Target, the Holliday junction resolvase RusA from Halanaerobium: MEKFGFVVAGRPVPAQRMTQKSKWTKRARKSLQYQRDIAWLWKKASKGKKLKGDLKLSCEFYFNDKRHGDLSNLVKAVEDGLQYANAFDNDKQIKRYGKTGIFFDDEPRVVIRIEEI

Starting binder, a 126-residue nanobody: DVQLVESGGGLVQAGGSLRLSCAASGFTVSNYAMYWGRQAPGKGREWVSGIYAKGSITAYASSVKGRFTISRDNAKNTLYLQMNNLKPEDTALYYCVKDDDVDVLALNFDGLTLYWGQGTQVTVSS

This is the structural model for those sequences.
Amino acid sequence: MEKFGFVVAGRPVPAQRMTQKSKWTKRARKSLQYQRDIAWLWKKASKGKKLKGDLKLSCEFYFNDKRHGDLSNLVKAVEDGLQYANAFDNDKQIKRYGKTGIFFDDEPRVVIRIEEI
Amino acid sequence: DVQLVESGGGLVQAGGSLRLSCAASGFTVSNYAMYWGRQAPGKGREWVSGIYAKGSITAYASSVKGRFTISRDNAKNTLYLQMNNLKPEDTALYYCVKDDDVDVLALNFDGLTLYWGQGTQVTVSS
């Protein structure tokens, strides 16, 4: 049974819907960069491991103010980043969420844990 | 040369406290993720706590959360572990651990290139 965890420092950034009228603006670039940062950190923390079978994902999002995106879009950003890193083949492998939510303190970050179940 | 020297271990009764220190040389402690690990008799090395290279982001194993506090003193180039409400299951050889990477705070030791100190023994009697 494999399990891994890591912390991504900085204010969590939600996934953005990319449409035909894509806003290749600073907002869209921030969202994609955040996902690439997650992917890079996964590769370092796991030696680029690919997880098989059913998975449990935990995402604790910490903000230092009440201005934050929707939880579902924040989780989507983590899932997209991990998928870009080839942490798994398909997000359908995620069958459960562990401790996941929006929390508040002085250090914006996301605490990511993922494990085979 | 990277050198990590742990101190502050000893024999303590359950419910007691100890403060471990790790004097570091050959690198600047604040530039790296730093960790405490431990190895109980007959068991593998266990991730205990970590502190991020930038600022004060910290993380703890569930078995020690709320009881242990990791910190560092940049002026002394020293890492600390304050251990309160100690339990017999905390008995272990405690290690100061340096990550070779500056960008990640991992929540397990797998996948990391690590430098380990010699360790300091903590023994908690009932």

Residues are numbered sequentially along each chain, not by an antibody convention. Structures and outcomes alike came from computing and comparing predicted complexes, and nothing was measured.

The site combined a strand edge of the target (Phe4 to Ala9), an adjacent helix bearing Leu41 and Lys44, and a segment bearing Glu107, Arg109 and Arg113. In the starting binder's CDR3, Leu105 and Leu107 formed backbone hydrogen bonds with target Val7 and Gly5, respectively, while Asp101 made a salt bridge with target Lys44. CDR2 lay against target Ala9, Glu107 and Arg109. Each step applied swaps to the best design so far, the incumbent.

## Step 1: position 52

The swap was tyrosine 52 to arginine, at a CDR2 residue that had rested against target Ala9. The variant was predicted to be a far worse binder than the incumbent and was dropped. It could not be placed reliably on the target, so its contacts were unknown. A flexible, charged side chain may have been a poor substitute for an aromatic ring beside a small nonpolar residue.

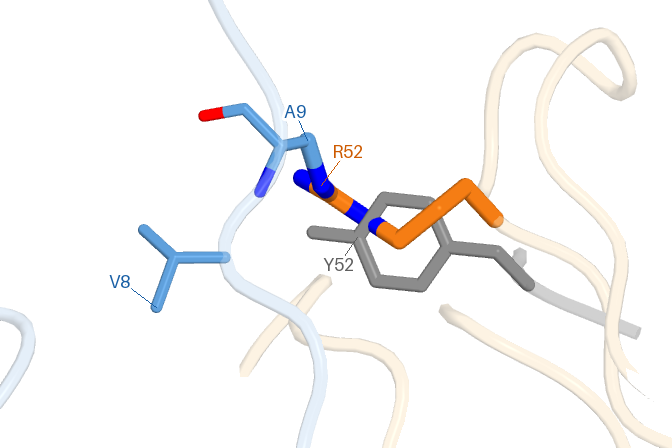
Tyrosine 52 to arginine near target Val8 and Ala9, with the old side chain gray, the new one orange and target residues blue. Here and below, any dashes link polar atoms that lie close in one sampled model; a bond that most other predictions lack is treated as absent in the text.

## Step 2: positions 103, 104, 106 and 108

The swaps were aspartate 103 to isoleucine, valine 104 to alanine, alanine 106 to histidine and asparagine 108 to aspartate. Asp103 had grazed target Leu41 and Lys44, Val104 had packed against target Leu41, and Ala106 had brushed target Gly5 and Phe6. Asn108 had contacted target Phe4 and hydrogen-bonded to the target's Gly5 backbone.

These swaps were predicted to render the binder far less potent at binding, and none was kept. No dependable binding geometry emerged. Lost packing, a lost hydrogen bond or the relocated negative charge could each have contributed.

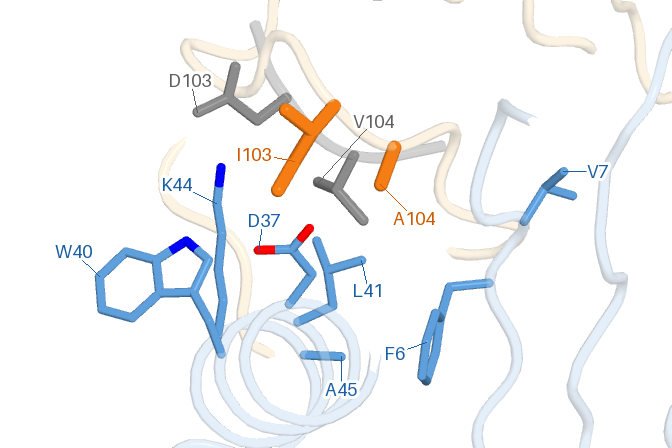
Aspartate 103 to isoleucine and valine 104 to alanine, with target Phe6, Val7, Asp37, Trp40, Leu41, Lys44 and Ala45.

## Step 3: position 106

Alanine 106 to tyrosine replaced a residue in light contact with target Gly5 and Phe6. Predicted binding moved downward, and alanine stayed. Tyr106 reached target Ala45, and binder Ser56 gained packing against target Glu107. These added contacts did not explain the decline, although a bulky ring between the two strand-pairing residues might have strained the loop.

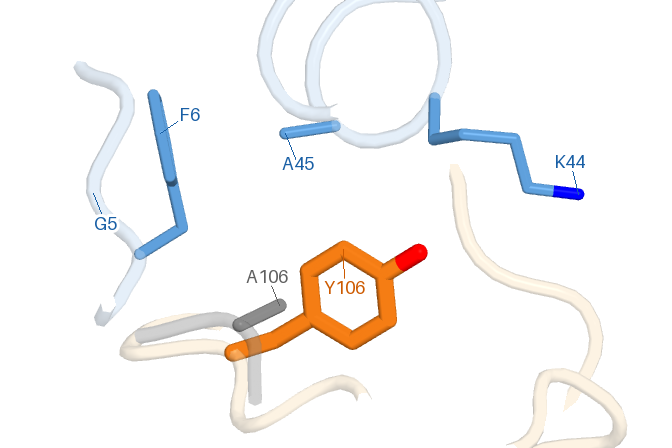
Alanine 106 to tyrosine, with target Gly5, Phe6, Lys44 and Ala45.

## Step 4: positions 56, 104, 107 and 110

This step combined serine 56 to glycine, valine 104 to isoleucine, leucine 107 to methionine and aspartate 110 to threonine. Ser56 had hydrogen-bonded to target Glu107, and Val104 had touched target Leu41. Leu107 had lain against target Gly5, Phe6 and Arg113, while Asp110 had skimmed target Phe4 and Ala45.

Following the swaps, modelled binding was reduced, and the incumbent stood. Ile104 added target Lys44 and Ala45, Met107 kept the backbone bond and added target Val111, and Thr110 settled on target Phe4. Gly56, lacking a hydroxyl, lost the hydrogen bond. That loss may have outweighed the extra packing, but it was not tested alone.

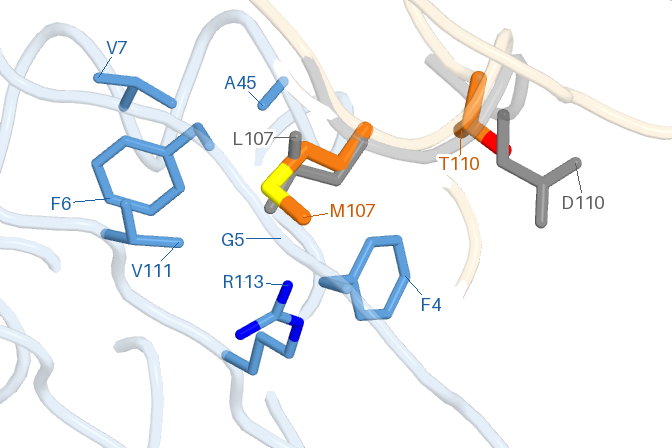
Leucine 107 to methionine and aspartate 110 to threonine, with target Phe4 to Val7, Ala45, Val111 and Arg113.

## Step 5: positions 29, 52, 57 and 112

The swaps were valine 29 to leucine, tyrosine 52 to glycine, isoleucine 57 to leucine and leucine 112 to isoleucine. Val29 had made no persistent contact, and Leu112 had only grazed target Lys44. Tyr52 and Ile57 had shared target Ala9, with Ile57 also reaching target Glu107 and Arg109.

With these swaps, the binder was expected to bind far less tightly, and they were discarded. Its position on the target was uncertain. Disturbed CDR2 packing around target Ala9 was a plausible cause.

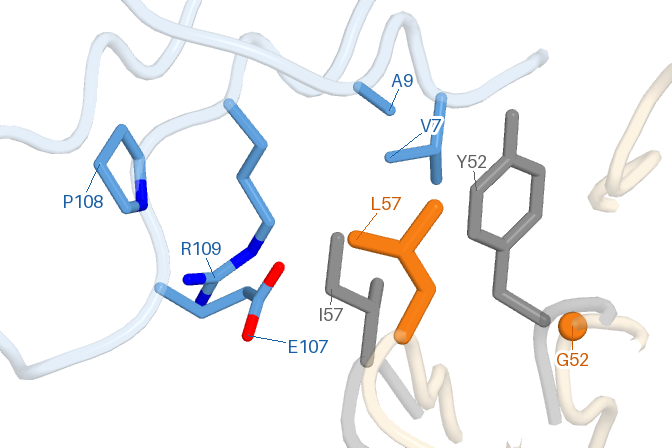
Isoleucine 57 to leucine and tyrosine 52 to glycine, with target Val7, Ala9, Glu107, Pro108 and Arg109.

## Step 6: position 103

Aspartate 103 to asparagine altered a residue at the fringe of target Leu41 and Lys44. The variant was computed to be a far worse binder than the incumbent and was set aside. No trustworthy complex resulted. Because asparagine preserves aspartate's size but not its charge, attraction to target Lys44 may have mattered more than the faint contact suggested.

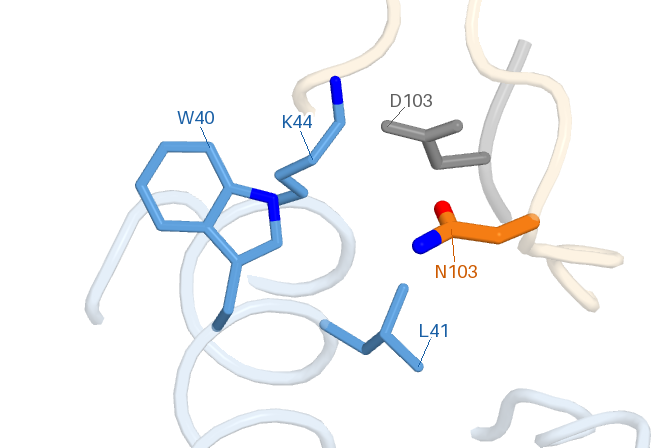
Aspartate 103 to asparagine, with target Trp40, Leu41 and Lys44.

## Step 7: positions 31, 57, 103 and 106

The swaps were asparagine 31 to serine, isoleucine 57 to leucine, aspartate 103 to glycine and alanine 106 to serine. Asn31 had lacked a stable contact, whereas Ile57 had covered target Ala9, Glu107 and Arg109. Asp103 and Ala106 had lightly touched the target's helix and strand edge, respectively.

The set was predicted to leave the binder far less potent at binding and was not retained. The binding mode was unresolved. Removing the charge at position 103 might have sufficed, given step 6, although the other swaps could have contributed.

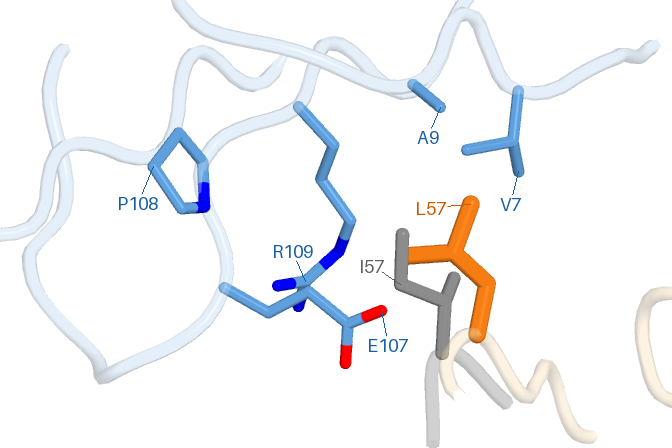
Isoleucine 57 to leucine, with target Val7, Ala9, Glu107, Pro108 and Arg109.

## Step 8: position 111

Glycine 111 to alanine changed a CDR3 residue in marginal contact with target Lys44 through Lys47, at the end of the helix. Predicted binding moved upward, and the variant became the incumbent. Ala111 packed against target Ser46 and Lys47. The added methyl group probably filled a small space there, and it may also have made the loop less flexible.

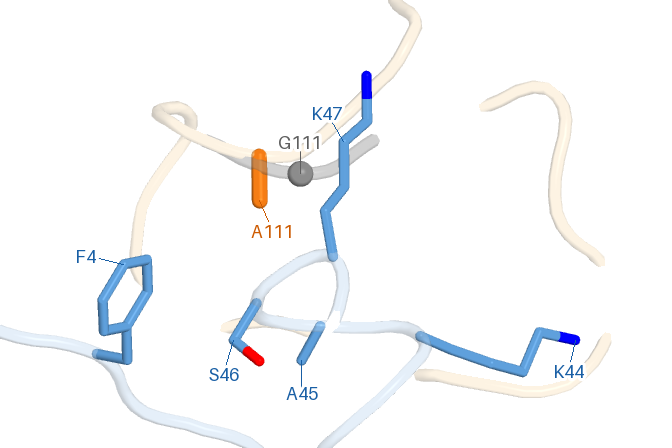
Glycine 111 to alanine, with target Phe4, Lys44, Ala45, Ser46 and Lys47.

## Step 9: position 107

The swap was leucine 107 to valine. In the new incumbent, Leu107 had bonded to the backbone of target Gly5 and packed against target Gly5, Phe6, Val7 and Arg113. Following the swap, computed binding was greatly reduced, so leucine remained. The variant had no reliable placement. With the surrounding loop as it then stood, a shorter side chain branching close to the backbone may have supported the strand pairing poorly.

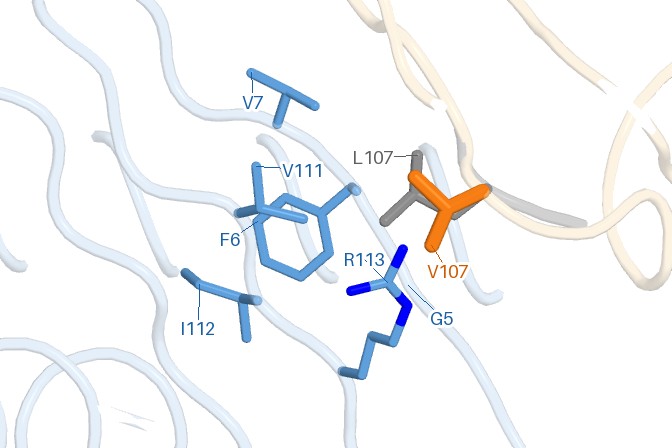
Leucine 107 to valine, with target Gly5 to Val7 and Val111 to Arg113.

## Step 10: position 59

Alanine 59 to proline replaced a CDR2 residue that had just reached target Val7. With proline, the binder was expected to bind far less tightly, and the swap was rejected. Pro59 made no lasting contact. Binder Ile57 gained target Val7, while binder Val104 shifted from target Leu41 to Lys44 and Ala45. Proline restricts the backbone and lacks an amide hydrogen, so it may have distorted CDR2 and altered how the binder sat.

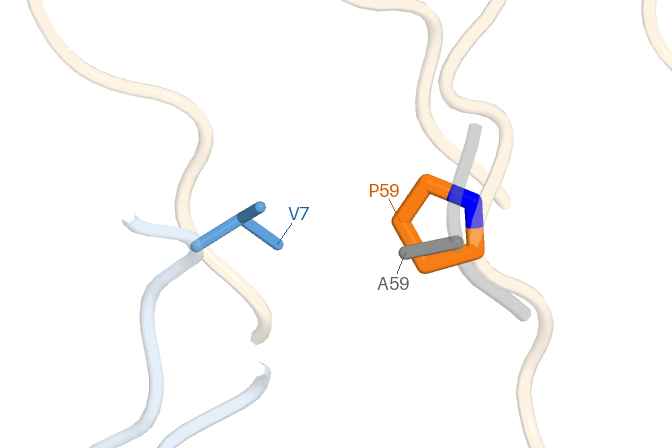
Alanine 59 to proline, with target Val7.

## Step 11: position 107

Leucine 107 to tryptophan enlarged the residue lying against target Gly5, Phe6, Val7 and Arg113. The variant was modelled as a far worse binder than the incumbent and was dropped. Its contacts could not be assigned with confidence. The rigid indole was possibly too large to fit while the two backbones stayed paired.

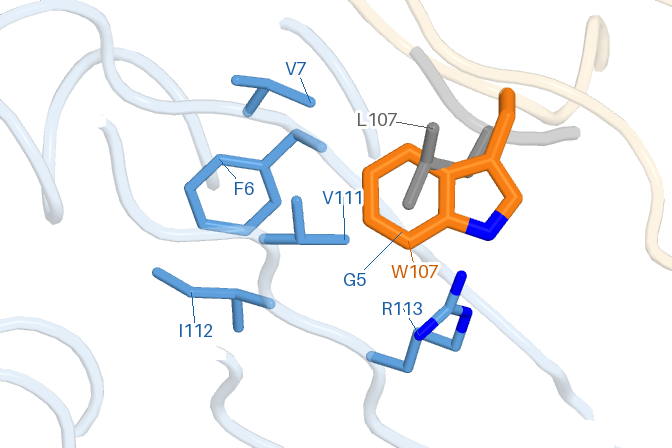
Leucine 107 to tryptophan, with target Gly5 to Val7 and Val111 to Arg113.

## Step 12: position 52

Tyrosine 52 to glycine, now made alone, removed the ring that had touched target Ala9. It was predicted to render the binder far less potent at binding, and tyrosine was kept. Gly52 had no consistent contact. In CDR3, Asp103 lost its packing with target Trp40 and Asn108 with target Phe4, while Val104 gained target Ala45 and Ala111 gained target Phe4. These distant shifts suggested that the ring helped to orient the whole binder.

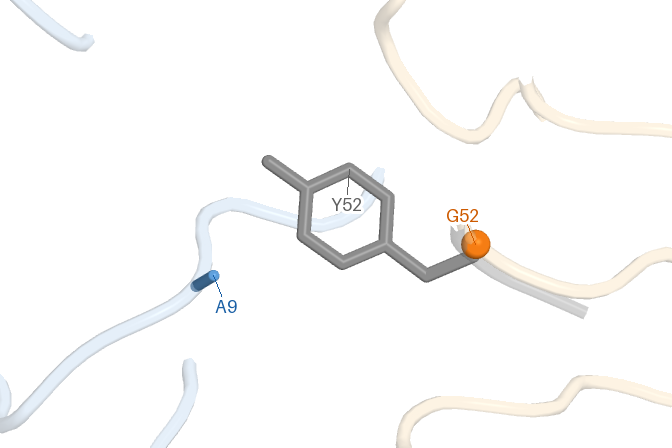
Tyrosine 52 to glycine, with target Ala9.

## Step 13: positions 56, 103, 107 and 113

The swaps were serine 56 to tyrosine, aspartate 103 to tyrosine, leucine 107 to glutamine and threonine 113 to serine. Ser56 had bonded to target Glu107, and Asp103 had by now gained packing with target Trp40 and a salt bridge to target Lys44. Leu107 had paired with the target's strand edge, and Thr113 had brushed target Lys47.

Predicted binding moved sharply downward, leaving the incumbent in place. No well-defined complex was obtained. Losing the salt bridge and placing a polar amide beside target Phe6 were both plausible causes, which this step could not separate.

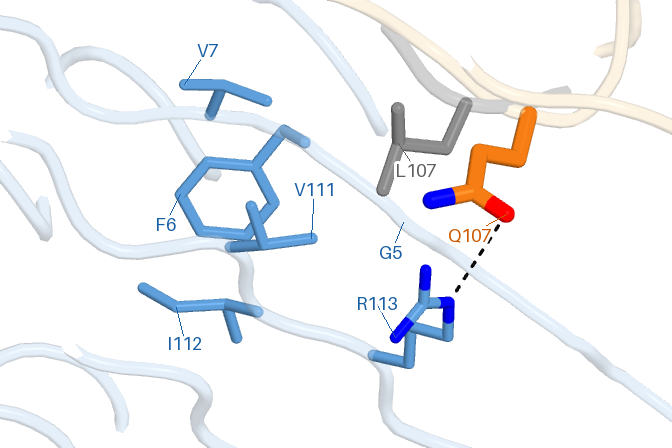
Leucine 107 to glutamine, with target Gly5 to Val7 and Val111 to Arg113.

## Step 14: position 104

Valine 104 to leucine lengthened a side chain that had leaned on target Leu41. Following the swap, predicted binding was enhanced, and Leu104 joined Ala111 in the incumbent. Leucine retained target Leu41 and added target Lys44 and Ala45, probably covering more nonpolar surface on the helix. Isoleucine had reached the same residues in step 4, where the accompanying swaps obscured its own effect.

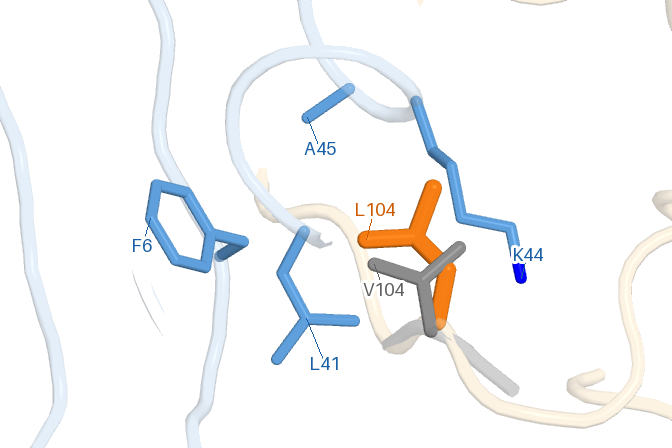
Valine 104 to leucine, with target Phe6, Leu41, Lys44 and Ala45.

## Step 15: positions 52, 56, 57 and 107

This step combined tyrosine 52 to glycine, serine 56 to threonine, isoleucine 57 to valine and leucine 107 to threonine. The CDR2 residues had together engaged target Ala9, Glu107 and Arg109, while Leu107 had contacted target Gly5, Phe6 and Arg113.

With these swaps, the binder was expected to bind far less tightly, and none was carried forward. Its orientation remained undetermined. Gly52 had already been unfavorable alone, and trimming nonpolar side chains at positions 57 and 107 may have added to the loss.

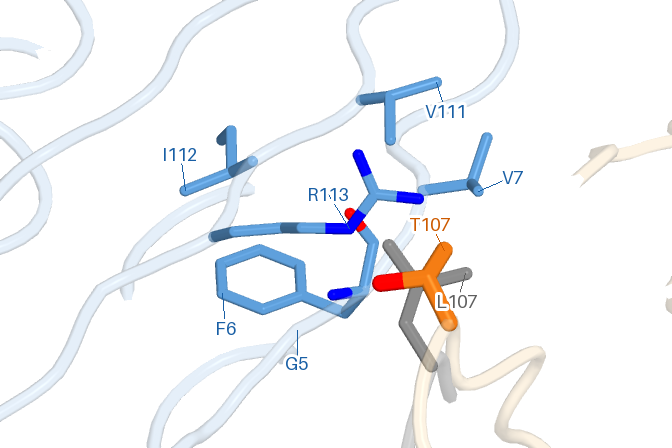
Leucine 107 to threonine, with target Gly5 to Val7 and Val111 to Arg113.

## Step 16: positions 33, 107, 108 and 110

The swaps were alanine 33 to threonine, leucine 107 to valine, asparagine 108 to tyrosine and aspartate 110 to glutamate. Ala33, in CDR1, had made no regular contact, and Leu107 had lain against target Gly5, Phe6 and Arg113. Asn108 had touched target Phe4 and hydrogen-bonded to the backbone of target Lys3 and Gly5, while Asp110 had grazed target Lys3.

The variant was predicted to be a better binder than the incumbent and replaced it. Thr33 still had no regular contact, and Val107 preserved leucine's backbone bond and packing partners. Tyr108 exchanged the hydrogen bonds for packing across target Lys3, Phe4 and Arg113, and Glu110 lay against target Lys3 and Phe4. Elsewhere, binder Lys65 gained a hydrogen bond to target Tyr62, and binder Leu112 met target Ala45.

Valine alone had been strongly unfavorable in step 9. Its larger neighbors, or the Leu104 acquired since, may have compensated, but no single swap could be credited.

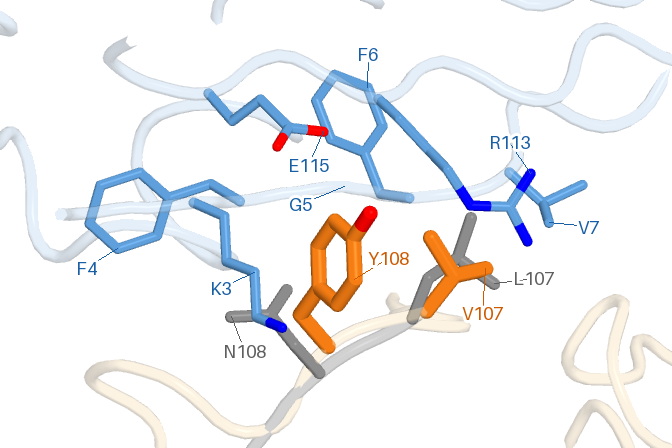
Leucine 107 to valine and asparagine 108 to tyrosine, with target Lys3 to Val7, Arg113 and Glu115.

## The resulting design

The best design overall came from step 16: DVQLVESGGGLVQAGGSLRLSCAASGFTVSNYTMYWGRQAPGKGREWVSGIYAKGSITAYASSVKGRFTISRDNAKNTLYLQMNNLKPEDTALYYCVKDDDVDLLAVYFEALTLYWGQGTQVTVSS

It differed from the start by Thr33, Leu104, Val107, Tyr108, Glu110 and Ala111. Its predicted binding was far better than that of the starting design, and its interface was modelled with confidence.

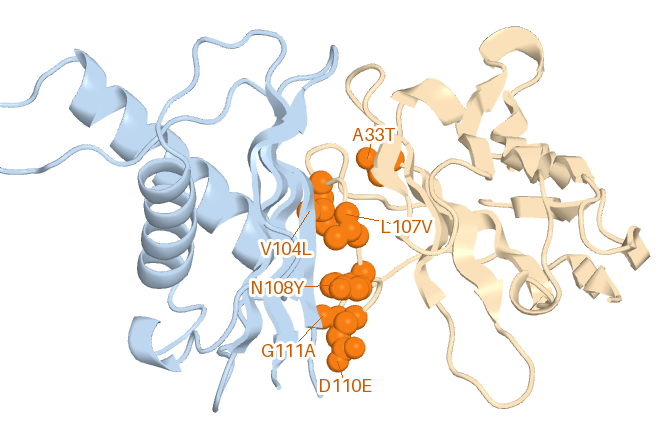
The whole final complex, with the target pale blue, the binder pale orange and side chains that differ from the start as orange spheres.

The predictions favored a CDR3 that paired with target Val7 and Gly5 through the backbone of binder positions 105 and 107, both carrying moderately sized aliphatic side chains. Against the target helix, they favored leucine at 104, alanine at 111 and aspartate at 103, which lay beside target Lys44 along with the unvaried binder Asp101. Tyrosine at 108 and glutamate at 110 covered target Lys3 and Phe4, although they were supported only as part of a combination. In CDR2, the favored designs kept a small hydrogen-bonding residue at 56 for target Glu107 and isoleucine at 57 for packing. They also kept Tyr52, even though it was not among the final contacts.

The predictions disfavored neutralizing binder position 103, replacing the ring at 52 with arginine or glycine, and introducing proline at 59, tyrosine at 106 or tryptophan at 107. Valine at 107 was accepted only alongside other swaps, so the side chain favored there appeared to depend on the rest of the loop.